Client: What chemical problem does this site pose? The target is a nucleotidyltransferase family protein from Sessilibacter corallicola, and I have a 92-residue minibinder to start from.

Target sequence: MSSSSASADLTNSCLVNPDIANLVARKLPEVRDLCIRFRVQELYLFGSAVDGRFSNETSDVDFLVDFGCLEPLLLDEYWLKLWLALQSVYARPVDLVLKKNATDPGFKRYLELYKVSVFNHSEAG

Starting binder: MGKEELFEKFQKLFQEAFRELSGADPEDAEDVYDDNIKQIEEMVDEIRKEVGDDDDDDDEEIAERIERLFKTFEKALEEILEEVKEKDKKKR

The two are predicted to dock like this:
Amino acid sequence: MSSSSASADLTNSCLVNPDIANLVARKLPEVRDLCIRFRVQELYLFGSAVDGRFSNETSDVDFLVDFGCLEPLLLDEYWLKLWLALQSVYARPVDLVLKKNATDPGFKRYLELYKVSVFNHSEAG
Amino acid sequence: MGKEELFEKFQKLFQEAFRELSGADPEDAEDVYDDNIKQIEEMVDEIRKEVGDDDDDDDEEIAERIERLFKTFEKALEEILEEVKEKDKKKR
Repeated sequence: MSSSSASADLTNSCLVNPDIANLVARKLPEVRDLCIRFRVQELYLFGSAVDGRFSNETSDVDFLVDFGCLEPLLLDEYWLKLWLALQSVYARPVDLVLKKNATDPGFKRYLELYKVSVFNHSEAG
Repeated sequence: MGKEELFEKFQKLFQEAFRELSGADPEDAEDVYDDNIKQIEEMVDEIRKEVGDDDDDDDEEIAERIERLFKTFEKALEEILEEVKEKDKKKR
């Protein structure tokens, strides 16, 4: 089973900067391994990388993560370790937002419009 | 303050601390680390004091969870501090 569908989604989005899509796509194998290691259910890219606002000088890479039914203490640890690992992978600041904490209606609407799937455990398993 | 709002607030503080330290000049790194850790620690202490005055079991559980998360974050941030300080050594 290939992970190329996530790469194709990034490059096919009309709002994603092609250079940023290639940056994210080149590291997807490493990101996928991290998601498996830390029991991620879903991972999405959002923010300036996908909404047309990306600036190479100062832009963070923004991820939305859902760990599913992970125990609270383990969730805290895995969130922190995943966040640190993603910053190392992309060599720039990363915001890692828990999906369960994204409760503001305006932000949820934004995510539904702009988020792009990077990893889905159901497709992996 | 609700449990999810308190947890979200701590996550944002952790992310800001990490961002500031990762971008710090090596000569400033130790001060940036100390200032951010002190700020977060003060918030943890305030929560512990409020739980001590209140017999709500849910508040006590969240305080313990926040303390464990803070200890994990402190260790991770210390590793970043050492990496930032080593950048200066490599330039020599």

Consultant: The site spans helices and a neighboring strand, where leucines and tryptophans lie among acidic and amide side chains. A binder has to cover oily surface without stranding polar groups away from water. The starting design has no reliably predicted placement there. All structures and binding effects discussed here come from computation, and none is an experimental finding.

Client: Trial 1 changes the binder's Q to I at position 15 in helix 1, with F to W at position 73 and A to L at position 76 in helix 3. What happens?

Consultant: Predicted affinity decreases. The mutations add hydrophobic character or bulk, but neither design settles into a dependable pose, so contacts cannot explain the decline.

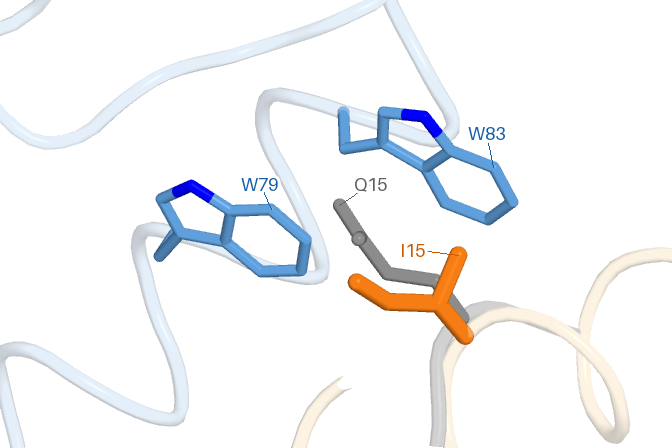
Q to I at position 15, with the old binder overlaid on the new pose, showing the old side chain in gray, the new in orange and target W79 and W83 in blue. In every panel, a dashed line is a polar contact in that particular model; some don't hold up in repeat predictions, and the text doesn't count them.

Client: What about trial 2, E to D at position 8 in helix 1?

Consultant: The predicted effect is neutral. The side chain shortens but keeps its charge, and the binder's placement stays uncertain.

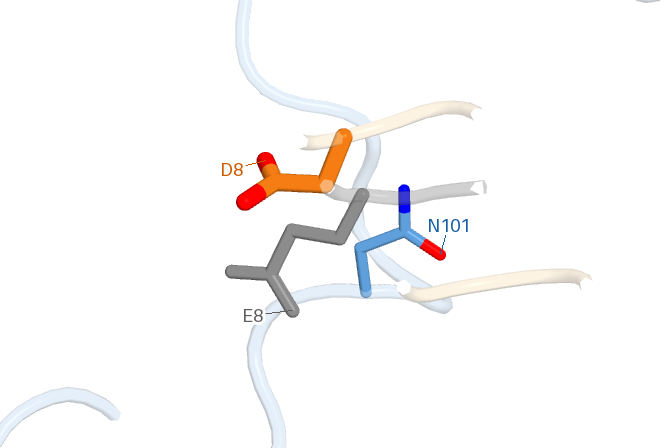
E to D at position 8, with target N101.

Client: And R to I at position 65, in helix 3, for trial 3?

Consultant: That is a poorer predicted binder. A flexible, positive side chain becomes a branched hydrocarbon, though without a trustworthy pose I cannot point to a lost interaction.

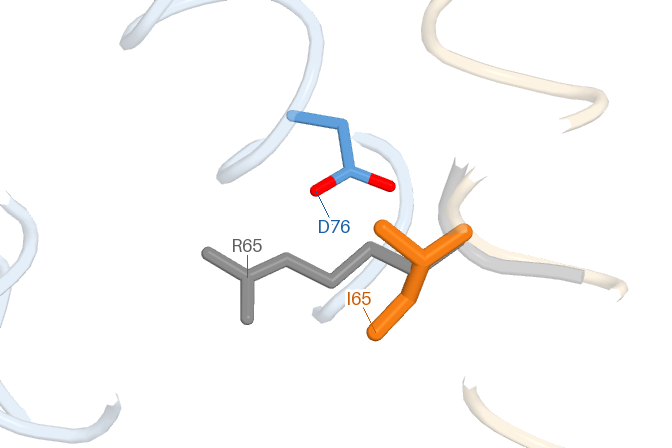
R to I at position 65 beside target D76, with the old binder overlaid on the new pose.

Client: Trial 4 combines Q to T at position 11 and R to H at position 19, both in helix 1, with F to I at position 73.

Consultant: The combination is computed to be unfavorable. The pose remains unresolved, and the mutations cannot be judged separately.

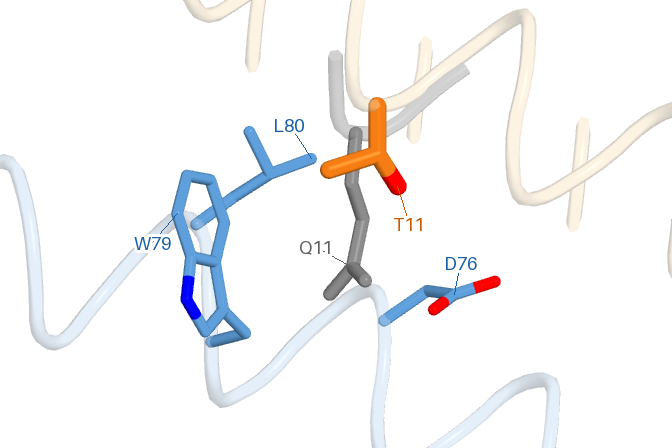
Q to T at position 11 near target D76, W79 and L80, with the old binder superimposed on the new pose.

Client: How does trial 5 fare, with E to Q at position 8 and F to D at position 14 in helix 1?

Consultant: It is predicted to bind more weakly. Replacing an aromatic ring with a charge could disturb the binder's own packing, but there are no reliable contacts to consult. The starting design remains the running best.

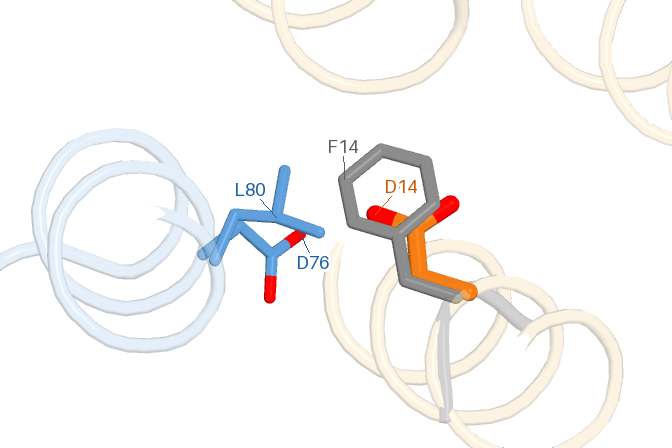
F to D at position 14 near target D76 and L80, with the old binder superimposed on the new pose.

Client: Trial 6 pairs Q to Y at position 11 with R to H at position 19.

Consultant: Predicted affinity increases greatly, and this becomes the running best. A defined pose appears. The binder's Y11 rests against target W79 and L98 and hydrogen bonds to target D76. Its H19 lies against target W83 and P93 and hydrogen bonds to Q87. Each ring offers a flat face for oily surface and a polar group for a nearby partner, which plausibly suits this mixed site. H19 did not rescue trial 4, but its companions differed there, so the credit goes to the pair.

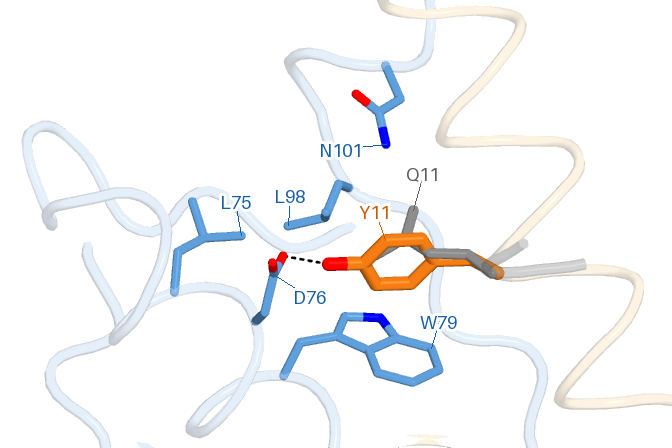
Q to Y at position 11, with target L75, D76, W79, L98 and N101.

Client: From there, trial 7 makes E to A at position 8.

Consultant: The predicted effect is positive, and A8 joins the running best. Both side chains touch target N101, so no new partner explains the gain. Alanine may help by favoring the helix or by removing a charge from the edge of the interface.

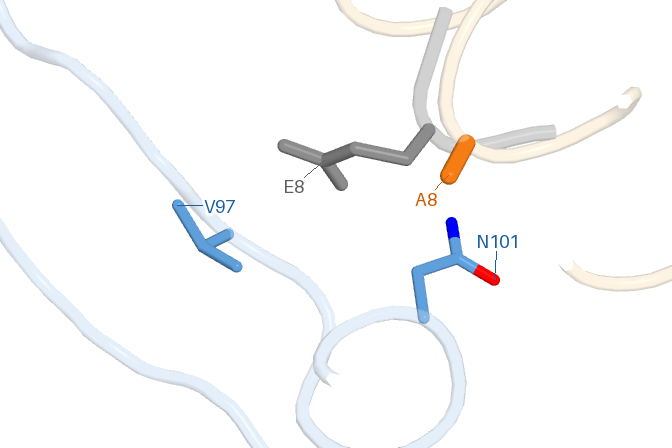
E to A at position 8, with target V97 and N101.

Client: What comes of trial 8, Y to L at position 11 plus R to M at position 68 in helix 3?

Consultant: It is a much poorer predicted binder. Previously the binder's Y11 engaged target D76, W79 and L98, and its R68 leaned on target L73; now the pose is uncertain. Leucine has neither the ring nor the hydroxyl, making it a reasonable suspect, but M68 may contribute.

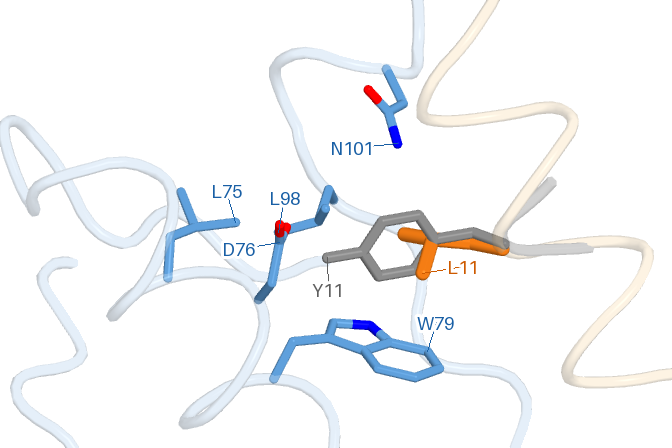
Y to L at position 11, overlaid on the earlier pose with target L75, D76, W79, L98 and N101.

Client: Trial 9 takes F to I at position 73 by itself.

Consultant: Predicted affinity decreases sharply. The binder's F73 meets target W79, whereas I73 keeps no consistent contact with the target. The shorter, branched side chain probably cannot reach the tryptophan as the phenyl ring does.

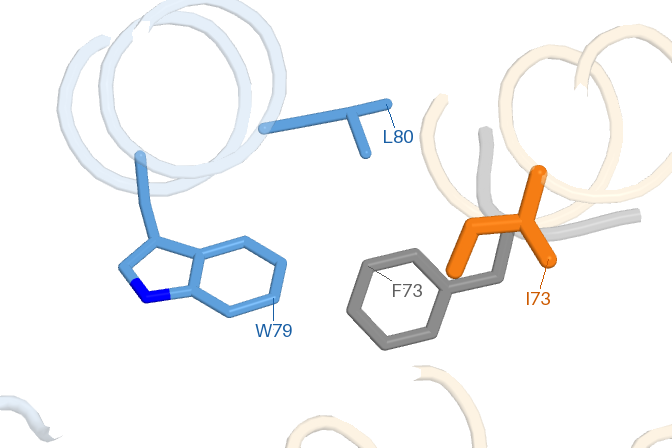
F to I at position 73, with target W79 and L80.

Client: And trial 10, A to R at position 8 together with F to I at position 73?

Consultant: This is computed to be strongly unfavorable. The pose that put binder A8 against target N101 and binder F73 against target W79 is no longer dependable. Since I73 alone is already very costly, this says little about arginine.

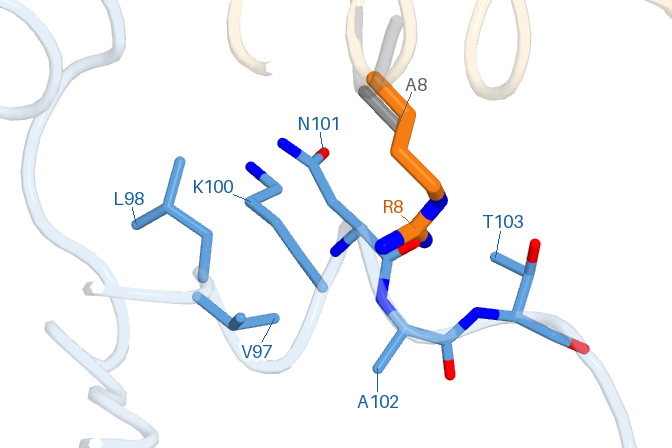
A to R at position 8, overlaid on the earlier pose with target V97, L98, K100, N101, A102 and T103.

Client: Trial 11 has F to Y at position 18 in helix 1, D to S at position 54 in a loop, and R to N at position 68.

Consultant: The design is predicted to bind more tightly, and all three mutations carry forward. The binder's Y18 covers target W83 and L84 as F18 did, its N68 keeps the contact with target L73, and position 54 has no lasting target contact either way. With the partners unchanged, the contacts neither explain the gain nor single out a mutation.

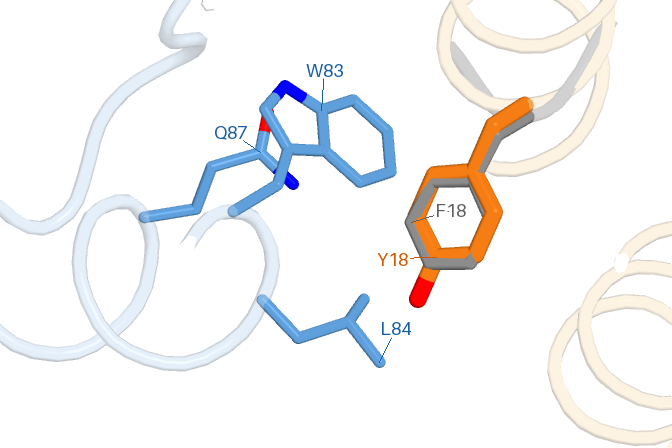
F to Y at position 18, with target W83, L84 and Q87.

Client: What does F to Y at position 73 do in trial 12?

Consultant: Its predicted effect is strongly negative. Yet the binder's Y73 keeps the contact with target W79 and adds L80, so contacts alone do not account for it. Perhaps the hydroxyl is buried without a partner or crowds the helices. Taken with I73, this suggests that the position needs both the ring's shape and a nonpolar tip.

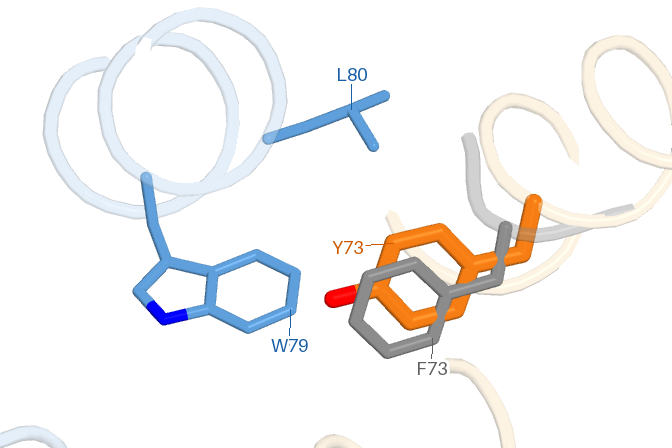
F to Y at position 73, with target W79 and L80.

Client: Trial 13 combines Y to L at position 11 with Y to F at position 18.

Consultant: Predicted affinity decreases greatly. The binder loses its defined placement, in which Y11 met target D76, W79 and L98 and Y18 met W83 and L84. Earlier designs held a pose with F18, while both variants with L11 lack one. That points toward the loss of Y11, although it is never tested alone.

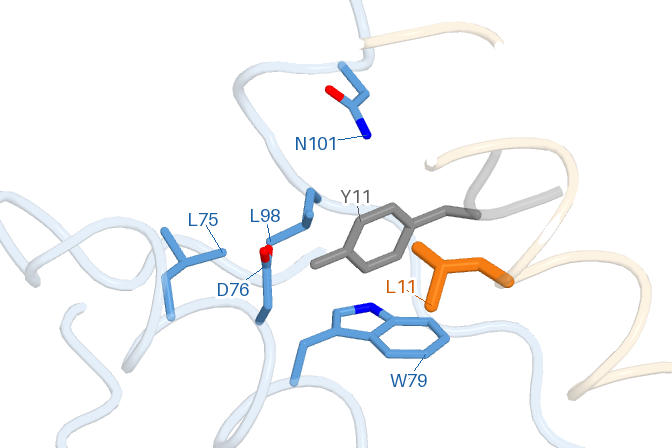
Y to L at position 11, with target L75, D76, W79, L98 and N101.

Client: And R to F at position 65, in trial 14?

Consultant: The variant is predicted to bind far more weakly. The binder's R65 lies along target L73 and D76 and forms a salt bridge with that aspartate; with F65, no reliable pose remains. Phenylalanine offers oily surface but cannot pair with a carboxylate. Isoleucine was also unfavorable here, consistent with a need for the positive charge.

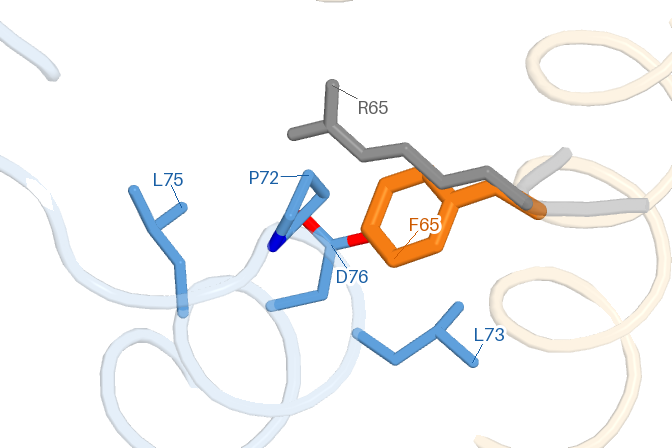
R to F at position 65, overlaid on the earlier pose with target P72, L73, L75 and D76.

Client: Trial 15 makes S to M at position 22 in helix 1 and T to L at position 72 in helix 3.

Consultant: This is a better predicted binder and becomes the running best. The binder's T72 only grazed target L80, whereas L72 sits against D76, E77 and L80. Its S22 had no stable contact, and M22 just brushes target Q87. Binder H19 also gains a hydrogen bond to the backbone of target V94. Leucine plausibly fills space that threonine left open, but the two mutations are not separated.

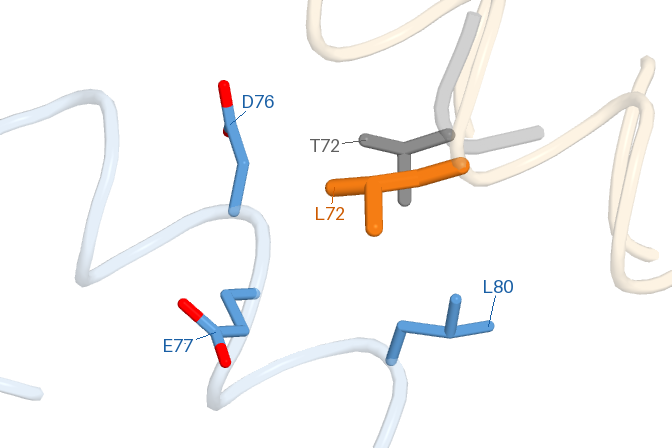
T to L at position 72, with target D76, E77 and L80.

Client: How about trial 16, D to A at position 53 in helix 2?

Consultant: Predicted affinity is essentially unchanged, and the mutation is not kept. Neither residue holds a contact with the target, so this charge seems to matter little.

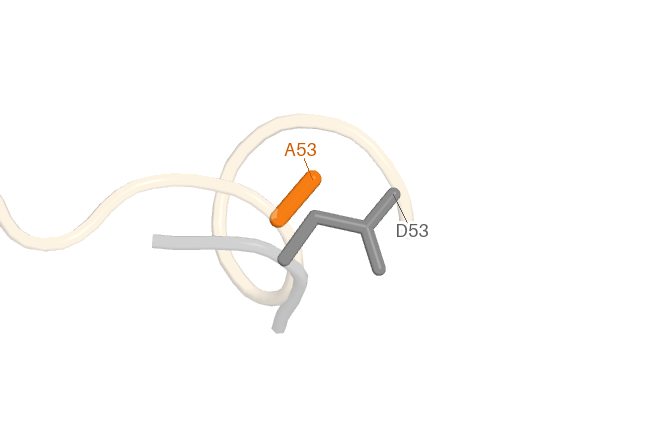
D to A at position 53, with no target residue near enough to draw.

Client: Trial 17 brings F to V at position 14, with Y to F at position 33 and K to A at position 38 in helix 2.

Consultant: The set is computed to be unfavorable. The binder's F14 spans target W79, L80 and W83, while V14 reaches only W79. Positions 33 and 38 make no steady target contact before or after. Elsewhere, binder H19 loses its packing against target W83, binder L72 against D76, and binder F73 against W79. Binder F7 and Y18 pick up target D76 and Q87, respectively. The smaller valine may let the interface shift, but the helix 2 mutations could also matter.

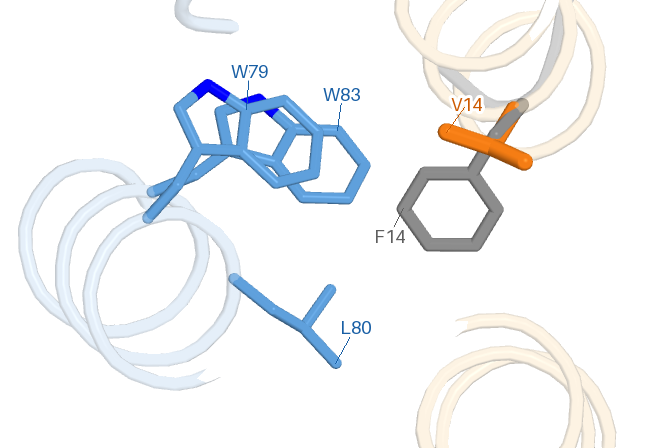
F to V at position 14, with target W79, L80 and W83.

Client: Trial 18 pairs F to V at position 14 with D to G at position 35 in helix 2.

Consultant: The predicted effect is about neutral, so the running best stands. Binder V14 again keeps only target W79, and position 35 stays out of steady contact. Binder L72 loses target D76 and L80, binder F73 trades W79 for W83, and binder F7 and E61 gain target D76 and P72, respectively. This rearrangement may compensate for the missing ring, so valine alone cannot be blamed for trial 17.

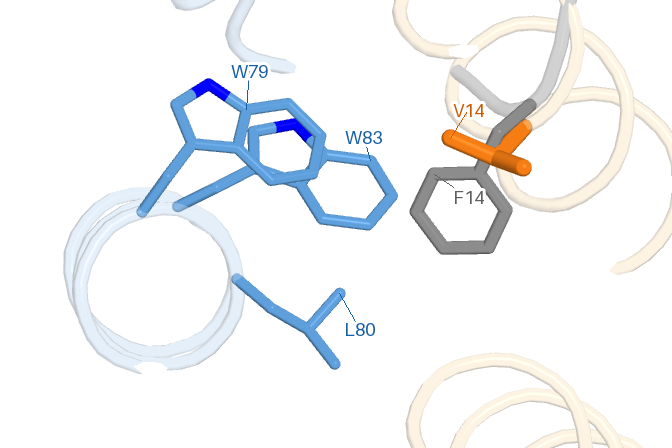
F to V at position 14, shown beside target W79, L80 and W83.

Client: What of trial 19, E to R at position 41 in helix 2 and E to I at position 64 in helix 3?

Consultant: Predicted affinity stays about level, and neither is kept. Position 41 has no persistent target contact with either charge. The binder's E64 rests against target L73, while I64 scarcely reaches it, so the more hydrophobic residue adds no evident packing.

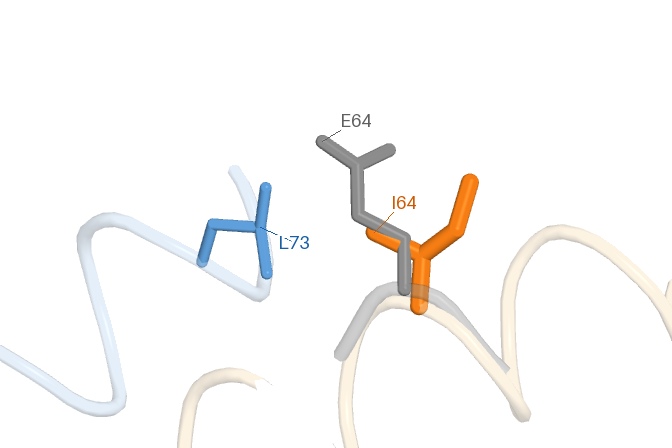
E to I at position 64, with target L73.

Client: Which design comes out best overall?

Consultant: The one from trial 15, a far better predicted binder than the start, with a confidently modelled interface. It carries A8, Y11, Y18, H19, M22, S54, N68 and L72.

Final binder: MGKEELFAKFYKLFQEAYHELMGADPEDAEDVYDDNIKQIEEMVDEIRKEVGDSDDDDDEEIAERIENLFKLFEKALEEILEEVKEKDKKKR

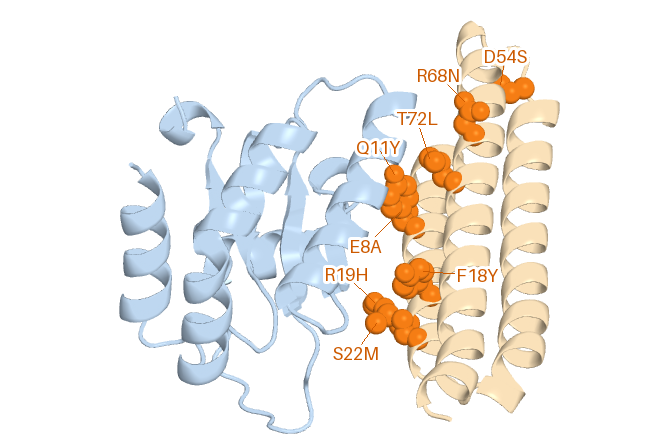
The final complex, with the target in pale blue, the binder in pale orange and side chains that differ from the start as orange spheres.

Client: So what does this target want from a binder?

Consultant: The predictions favor two helices covering the target's W79, L80 and W83, with polar partners around that patch. On binder helix 1, they favor rings that also hydrogen bond: Y11 for target D76, and H19 for Q87 and the V94 backbone. Between them, binder F14 and Y18 supply aromatic cover, though position 14 can tolerate valine in some settings. Binder Q15 lies against both tryptophans and hydrogen bonds to target W83 and the L96 backbone. Small A8 suits the edge by target N101.

On binder helix 3, they favor positive R65 for target D76, an unsubstituted phenyl ring at position 73 for W79, and, less certainly, leucine at position 72 beside L80. They argue against hydrophobic replacements for R65, isoleucine or tyrosine at position 73, and probably leucine at position 11. Mutations on helix 2 show no predicted benefit, and extra hydrophobicity is no general remedy: the favored side chains match both the shape and the polar groups of the surface they face.